# Designing a minibinder against a cupin domain protein

The target is a cupin type-2 domain-containing protein from Actinomycetes.

Target sequence: MPIIRPHEAQQFAAHGSTFASYVSPRRGAKELCAWKLTVPAGQMGIAHRPSNEEVLLVLDGSLSVSLDGVVEEARAGAVIVVPAGSEVKVDGGATDSSAWVTTTPGLQATTVDGAVLSPPWAQ

Starting minibinder sequence: GKSVYELAREYYLENARTTSDPEKAREIYEEFLRKARAEERRLRRRGASRREIRRALKKLARQSATKMYYYGGDRELAERFKRRLD

In silico complex, binder last:
């Protein structure tokens, strides 16, 4: 089905945020994954290094992004590019926020303490 | 004091009561046990000290706690457990 409606996205929750998966290998994608990330106000993320390059477009609100030690606020309309292997942490801002995230199949994340995570919304 | 295995078991049981995904928490705990036992065997075979073995087990336990939080566990429980490993 070439058009994926919001109610057809598969919903996941992790570490206080939600992930609506629209495009993933499980859903037949070959080259891309995409999901809508929703971050409650003040929600802290987990610092990690993605195995694949990620692009985040902030849709609503703002996110506090730490990328390789540099912290910046990204407001709606901003695009964050996270190179594979860079250390990234995405925290919620003053209000609830959302972002559209795109990466390639097989995304894994390695946390600072060495845990390897396989986000179910990208499989 | 308590062993890393004893601390990890206590944490797993407490986390299992409140996590949004108890089945995933159990899988993570079982993975920790497998990895910890394998790593301990490997290190003993190579003549590693008790201190070196304990350090390796603590690292694996910390990783397990991070996974349990990621997949629906409580952040404060995970952080308290990590402090107890110190």
């Amino acid at each position: 089905m070439p058009i994926i409606r919001p109610h057809e996205a598969q919903q996941f929750a992790a570490h206080g945020s939600t992930f609506a998966s629209y495009v993933s290998p499980r859903r037949g994608a070959k080259e891309l994954c995409a999901w809508k990330l929703t971050v409650p106000a003040g929600q802290m993320g987990i610092a990690h290094r993605p195995s694949n390059e990620e692009v985040l477009l902030v849709l609503d609100g703002s996110l506090s992004v730490s990328l390789d030690g540099v912290v910046e606020e990204a407001r709606a309309g901003a695009v964050i590019v996270v190179p594979a292997g860079s250390e990234v942490k995405v925290d919620g801002g003053a209000t609830d926020s959302s972002a559209w995230v795109t990466t390639t199949p097989g995304l894994q994340a390695t946390t600072v303490d060495g845990a390897v995570l396989s986000p179910p919304w990208a499989q | 004091g308590k062993s890393v295995y004893e601390l990890a078991r206590e944490y797993y049981l407490e986390n299992a009561r409140t996590t949004s995904d108890p089945e995933k928490a159990r899988e993570i705990y079982e993975e920790f046990l497998r990895k910890a036992r394998a790593e301990e065997r490997r290190l003993r075979r190579r003549g590693a000290s008790r201190r070196e073995i304990r350090r390796a087990l603590k690292k694996l336990a910390r990783q397990s706690a991070t996974k349990m939080y990621y997949y629906g566990g409580d952040r404060e429980l995970a952080e308290r457990f990590k402090r107890r490993l110190d």

Every structure and outcome here is a computed prediction rather than a measurement.

## The binder's third helix

The first design changes the binder's lysine 67 to tyrosine. Modelled in complex with the target, it appears to be a far weaker binder than the starting design. Lys67 sits on the third helix and rests against the target's Leu117, whereas the tyrosine variant has no reliable predicted position on the target. A slender, flexible lysine may fit where a rigid aromatic ring cannot.

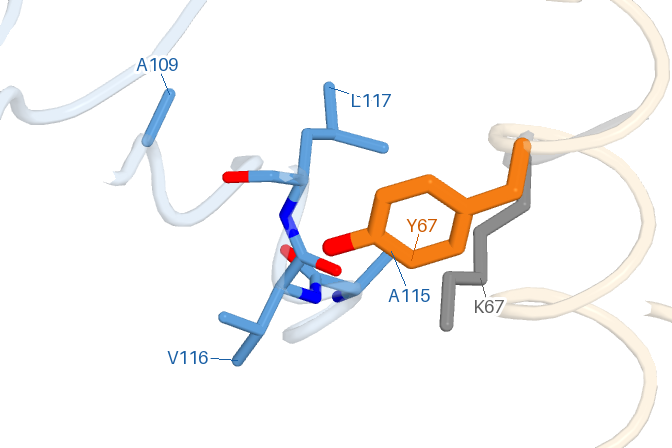
Lysine 67 to tyrosine, overlaid on the earlier design's pose, with the old side chain in gray, the new one in orange and target residues Ala109, Ala115, Val116 and Leu117 in blue. Dashes in these pictures mark polar contacts in a single prediction; the discussion ignores those that don't recur across predictions.

One turn along the helix, the next design changes tyrosine 70 to phenylalanine. In the prediction, it performs better against the target than the starting design. Tyr70 lies against the target's His15, Ile46, Leu117 and Trp121, and its backbone hydrogen-bonds to that of His15. Phe70 keeps all of this and also reaches Ala14 and Pro119. These surroundings are largely nonpolar, so they probably suit a ring without a hydroxyl. Phe70 is carried forward in the best design so far.

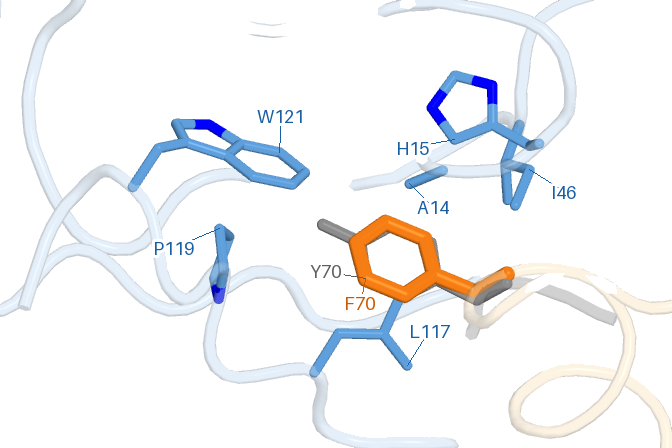
Tyrosine 70 to phenylalanine, with target residues Ala14, His15, Ile46, Leu117, Pro119 and Trp121.

Next comes threonine 66 to serine, also on the third helix. Predicted binding falls sharply relative to the best design so far. Both side chains hydrogen-bond to the target's Asp113 and touch Thr111, but serine lacks threonine's methyl group and loses the contact with Ala115. Elsewhere, the binder's Arg62 gains a salt bridge to Asp113 and its Lys67 now touches Ala115, without making up the difference. The close packing supplied by that methyl seems to matter, and Thr66 stays.

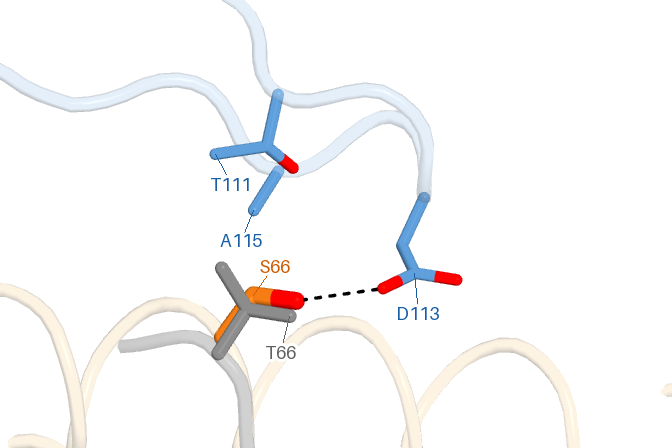
Threonine 66 to serine, with target residues Thr111, Asp113 and Ala115.

## Around the target's His15 and Met44

On the binder's fourth helix, a design changes arginine 75 to proline. This variant is expected to lose affinity compared with the best design so far. Arg75 leans on Met44 in a target loop, while Pro75 makes no lasting contact with the target. Proline's shorter reach is a likely cause, and its constrained backbone may contribute.

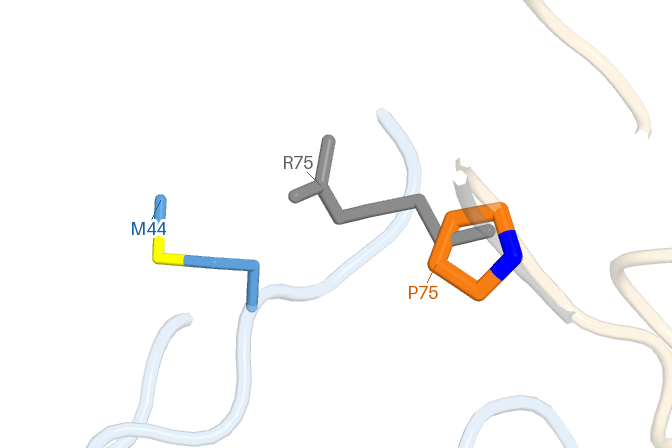
Arginine 75 to proline, with target residue Met44.

Back on the third helix, the next substitution is tyrosine 69 to glycine. The modelled interaction is essentially unaffected. Tyr69 contacts the target's His15 and Ile46 and hydrogen-bonds to the backbone of Met44, and glycine gives all of that up. However, the binder's Arg75 gains hydrogen bonds to the backbone of Met44 and Gly45, which may offset the loss. The best design so far keeps its tyrosine.

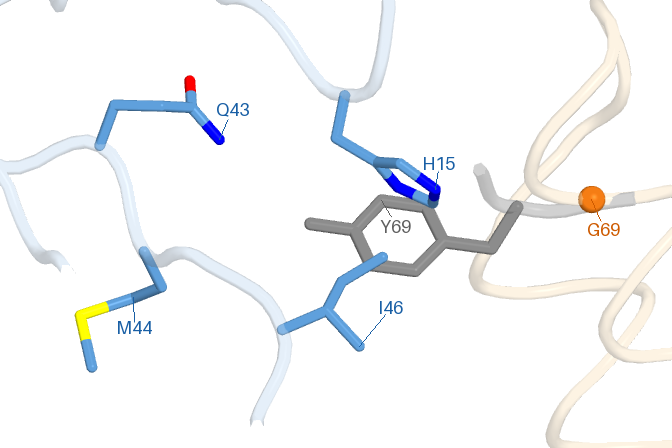
Tyrosine 69 to glycine, with target residues His15, Gln43, Met44 and Ile46.

The following design changes the binder's phenylalanine 70 to histidine. As modelled, it looks like a much weaker binder than the best design so far. Phe70 nestles among target residues that include Leu117, Pro119 and Trp121, but with histidine no dependable bound arrangement emerges. Histidine is aromatic too, though smaller and more polar, which suggests that this site needs hydrophobicity as well as a flat ring.

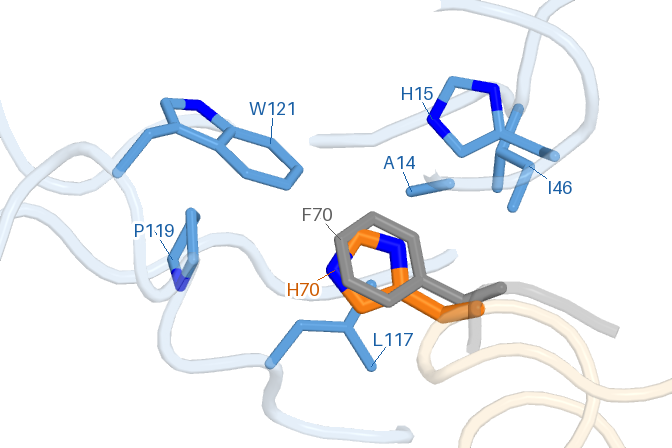
Phenylalanine 70 to histidine, with target residues Ala14, His15, Ile46, Leu117, Pro119 and Trp121.

## Along the contact face of the third helix

Earlier in the helix, a design changes glutamine 63 to asparagine. Its computed performance is far worse than that of the best design so far. Gln63 hydrogen-bonds to the backbone of the target's Asp113 and lies against Gly114 and Ala115. The asparagine variant cannot be placed on the target with confidence. It offers the same amide on a side chain one carbon shorter, so reach is probably what it lacks.

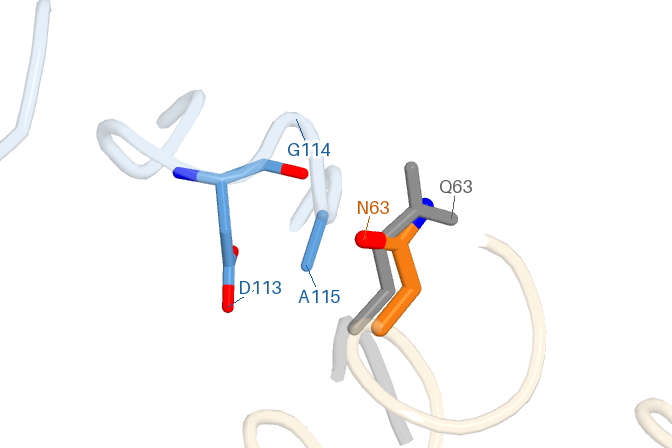
Glutamine 63 to asparagine, with target residues Asp113, Gly114 and Ala115.

Another design changes the binder's tyrosine 69 to glutamate. Predicted binding is about unchanged, and the best design so far stays as it is. Glu69 holds none of tyrosine's contacts with the target's His15, Met44 and Ile46, and the binder's Phe70 loses touch with Ile46 as well. The contacts do not explain why this costs so little, but as with glycine, the tyrosine ring looks dispensable.

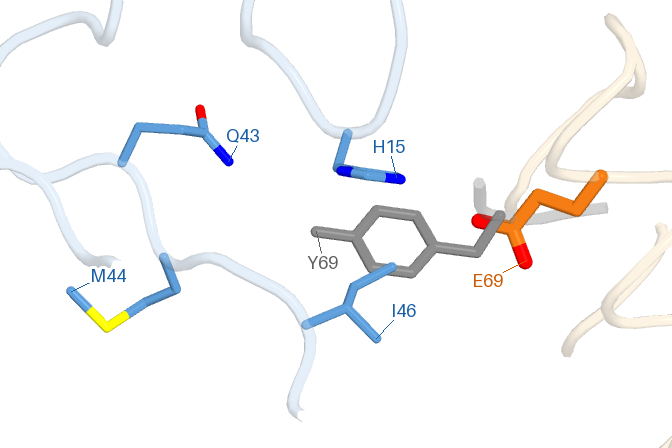
Tyrosine 69 to glutamate, with target residues His15, Gln43, Met44 and Ile46.

Next, the binder's lysine 67 changes to leucine. The variant is predicted to have less affinity than the best design so far. Where lysine lies against the target's Leu117, leucine touches Ala115 instead. A more hydrophobic side chain might seem a natural partner for Leu117, but the shorter, branched leucine apparently does not reproduce lysine's fit. Losing the positive charge could also play a part.

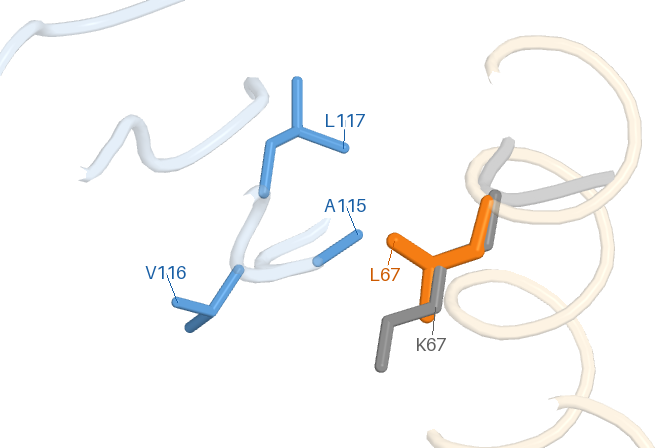
Lysine 67 to leucine, with target residues Ala115, Val116 and Leu117.

The next substitution in the binder is phenylalanine 70 to valine. The computed interaction suffers relative to the best design so far. Valine still touches the target's Ile46 and Leu117, but it loses Ala14, His15, Pro119 and Trp121, along with the backbone hydrogen bond to His15. A new contact between the binder's Lys67 and the target's Ala115 does not compensate. Valine is hydrophobic but probably too small to span this patch.

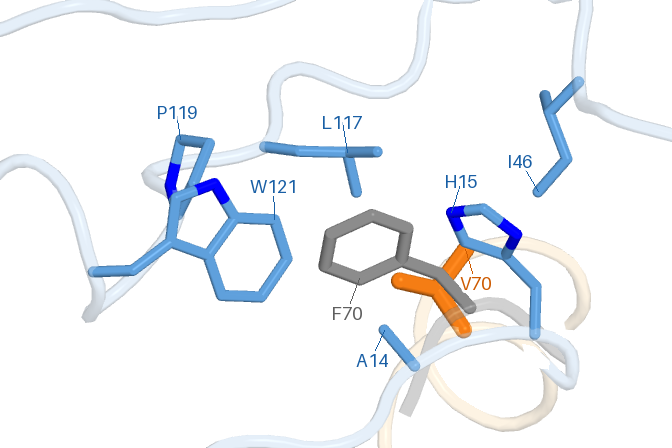
Phenylalanine 70 to valine, with target residues Ala14, His15, Ile46, Leu117, Pro119 and Trp121.

## The target's stretch from Thr111 to Ser118

In the loop just after the binder's third helix, a design changes tyrosine 71 to serine. In the modelled complex, it seems a far weaker binder than the best design so far. Tyr71 hydrogen-bonds to the backbone of the target's Ser118, and with serine the binder's placement becomes uncertain. Serine also carries a hydroxyl, but presumably holds it too close to its own backbone to bridge the same gap.

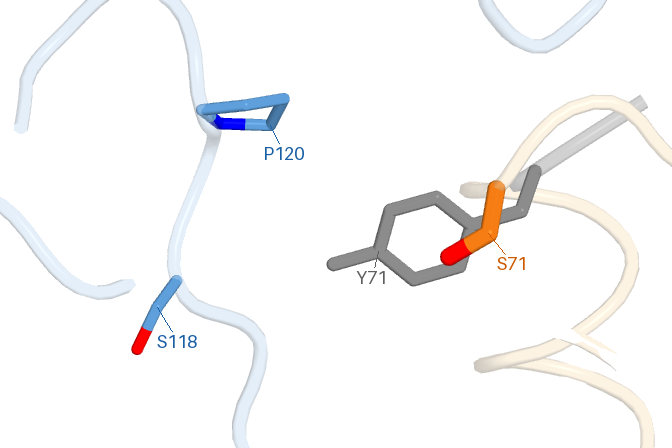
Tyrosine 71 to serine, with target residues Ser118 and Pro120.

On the third helix, the next design changes threonine 66 to lysine. It is predicted to perform much worse than the best design so far. Thr66 fits against the target's Thr111 and Ala115 while hydrogen-bonding to Asp113, and the lysine variant yields no trustworthy complex. Although a positive charge could in principle pair with Asp113, lysine may be too long for the space. Together with the serine result, this points to a site closely matched to threonine's shape.

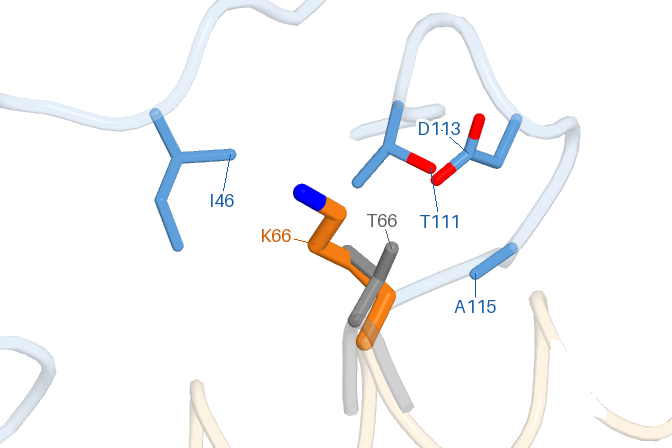
Threonine 66 to lysine, with target residues Ile46, Thr111, Asp113 and Ala115.

## Across the third and fourth helices

The following design changes the binder's tyrosine 69 to serine. Predicted binding improves on the best design so far. Ser69 trades tyrosine's contacts for a hydrogen bond to the target's His15. The binder's Arg75 now rests against His15 and hydrogen-bonds to the backbone of Met44 and Gly45, while its Phe70 stops packing against His15 and Ile46.

Glycine at position 69 allows the same Arg75 hydrogen bonds with no overall gain, so the advantage probably comes from the new interactions with His15. Ser69 joins Phe70 in the best design so far.

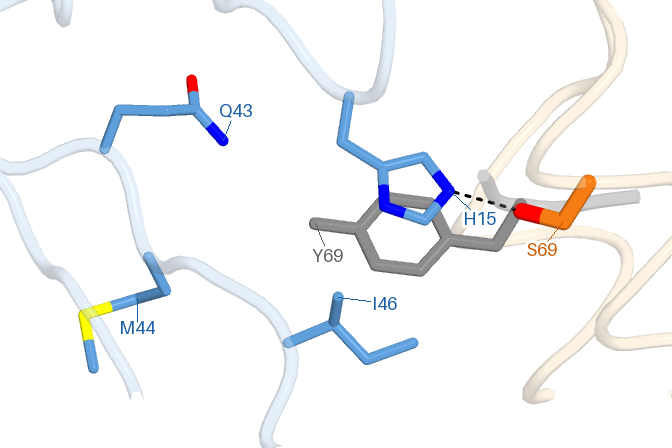
Tyrosine 69 to serine, with target residues His15, Gln43, Met44 and Ile46.

On the fourth helix, a design changes lysine 82 to glycine. It is expected to keep roughly the affinity of the best design so far. The salt bridge from Lys82 to the target's Asp113 disappears, and the binder's Arg62 comes into contact with that aspartate. Arg62 may compensate, or the bridge may be worth little, as is common for charge pairs exposed to water. The substitution is not carried forward.

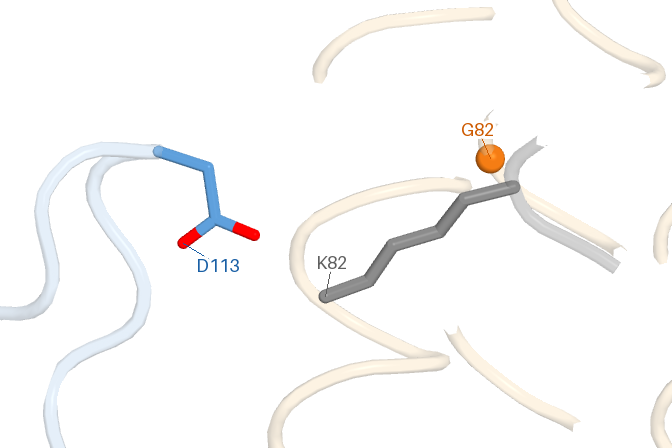
Lysine 82 to glycine, with target residue Asp113.

In the loop between these helices, the next substitution is tyrosine 71 to isoleucine. The predicted interaction suffers badly compared with the best design so far. No convincing bound position is found, and isoleucine's side chain cannot form a hydrogen bond like the one Tyr71 makes to the backbone of the target's Ser118. Since neither a small polar residue nor a branched hydrophobic one replaces it, tyrosine's combination of length and a polar tip seems important.

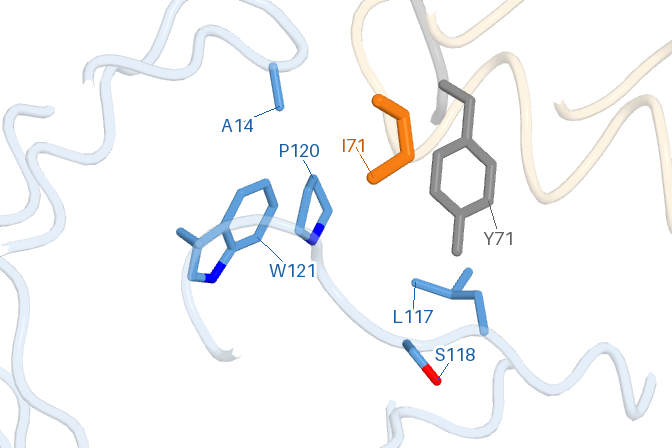
Tyrosine 71 to isoleucine, with target residues Ala14, Leu117, Ser118, Pro120 and Trp121.

Another design changes the binder's arginine 75 to lysine. Modelled with the target, it appears to bind more weakly than the best design so far. Lys75 keeps neither arginine's contact with the target's His15 nor its hydrogen bonds to the backbone of Met44 and Gly45. The binder's Ser69 also loses its bond to His15, although Phe70 regains contact there. The charge is the same, so arginine's broad, hydrogen-donating guanidinium group is probably what counts, and proline lacks it too.

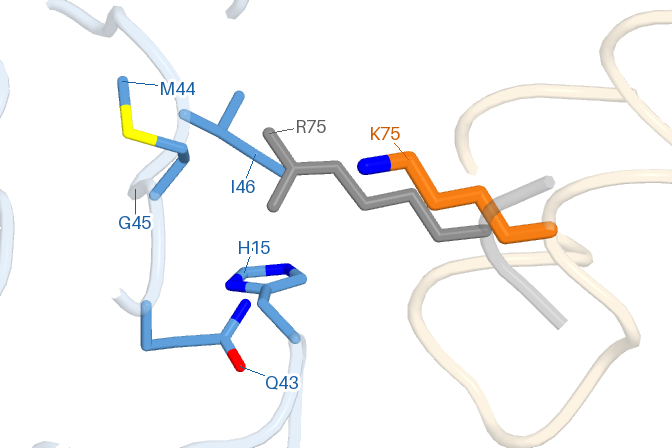
Arginine 75 to lysine, with target residues His15, Gln43, Met44, Gly45 and Ile46.

Back on the third helix, a design changes lysine 67 to tryptophan. In the prediction, it fares far worse than the best design so far. Lys67 lies against the target's Leu117, whereas the tryptophan variant has no well-defined place on the target. This echoes the tyrosine result and suggests that there is little room for a large ring beside this target strand.

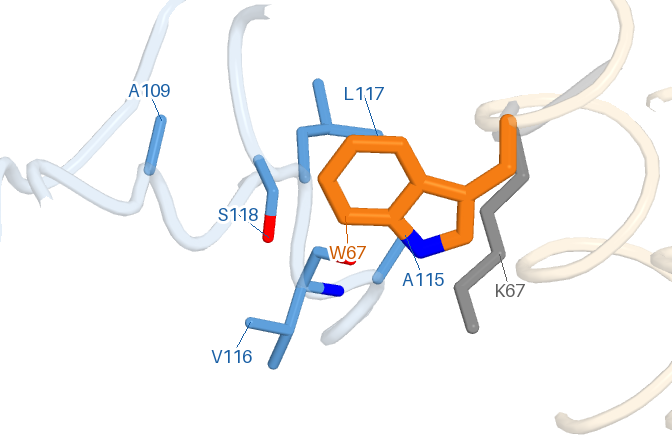
Lysine 67 to tryptophan, overlaid on the earlier design's pose, with target residues Ala109, Ala115, Val116, Leu117 and Ser118.

## The whole interface

The best design overall carries two substitutions, tyrosine 69 to serine and tyrosine 70 to phenylalanine. It is predicted to bind far better than the starting design, and its interface is modelled with confidence.

Final sequence: GKSVYELAREYYLENARTTSDPEKAREIYEEFLRKARAEERRLRRRGASRREIRRALKKLARQSATKMSFYGGDRELAERFKRRLD

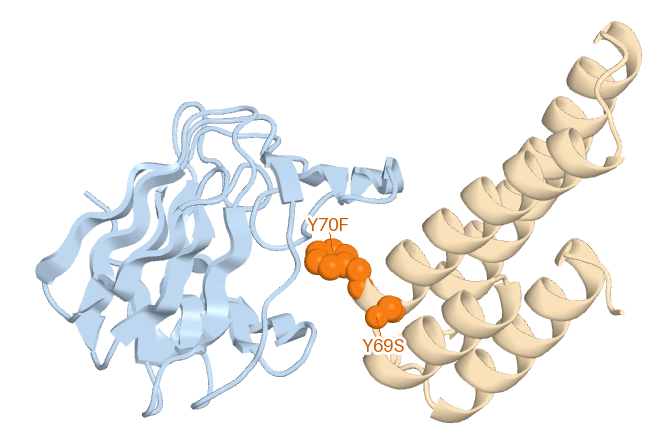
The final complex, with the target in pale blue, the binder in pale orange and the substituted side chains, Ser69 and Phe70, as orange spheres.

## What this target wants from a binder

The predictions favor a nonpolar aromatic ring at binder position 70, where phenylalanine ends up against the target's Ala14, Leu117, Pro119, Pro120 and Trp121. The more polar tyrosine and histidine and the smaller valine all do less well.

Along the target's stretch from Thr111 to Ser118, they favor side chains of a particular length and shape. The binder's Gln63 offers a long amide to the backbone of Asp113, its Thr66 combines a hydroxyl with a methyl, its Lys67 lays a flexible chain against Leu117, and its Tyr71 reaches the backbone of Ser118. The changes to avoid are shortening position 63, trimming or lengthening 66, putting leucine or especially a bulky ring at 67, and exchanging the tyrosine at 71 for a small or purely hydrophobic residue.

Near the target's His15, Met44 and Gly45, the predictions favor a polar network, with a small hydrogen-bonding serine at binder position 69 and arginine at 75. Charge alone seems to buy little: lysine does not stand in for Arg75, and the salt bridge from the binder's Lys82 can go with almost no change in predicted binding.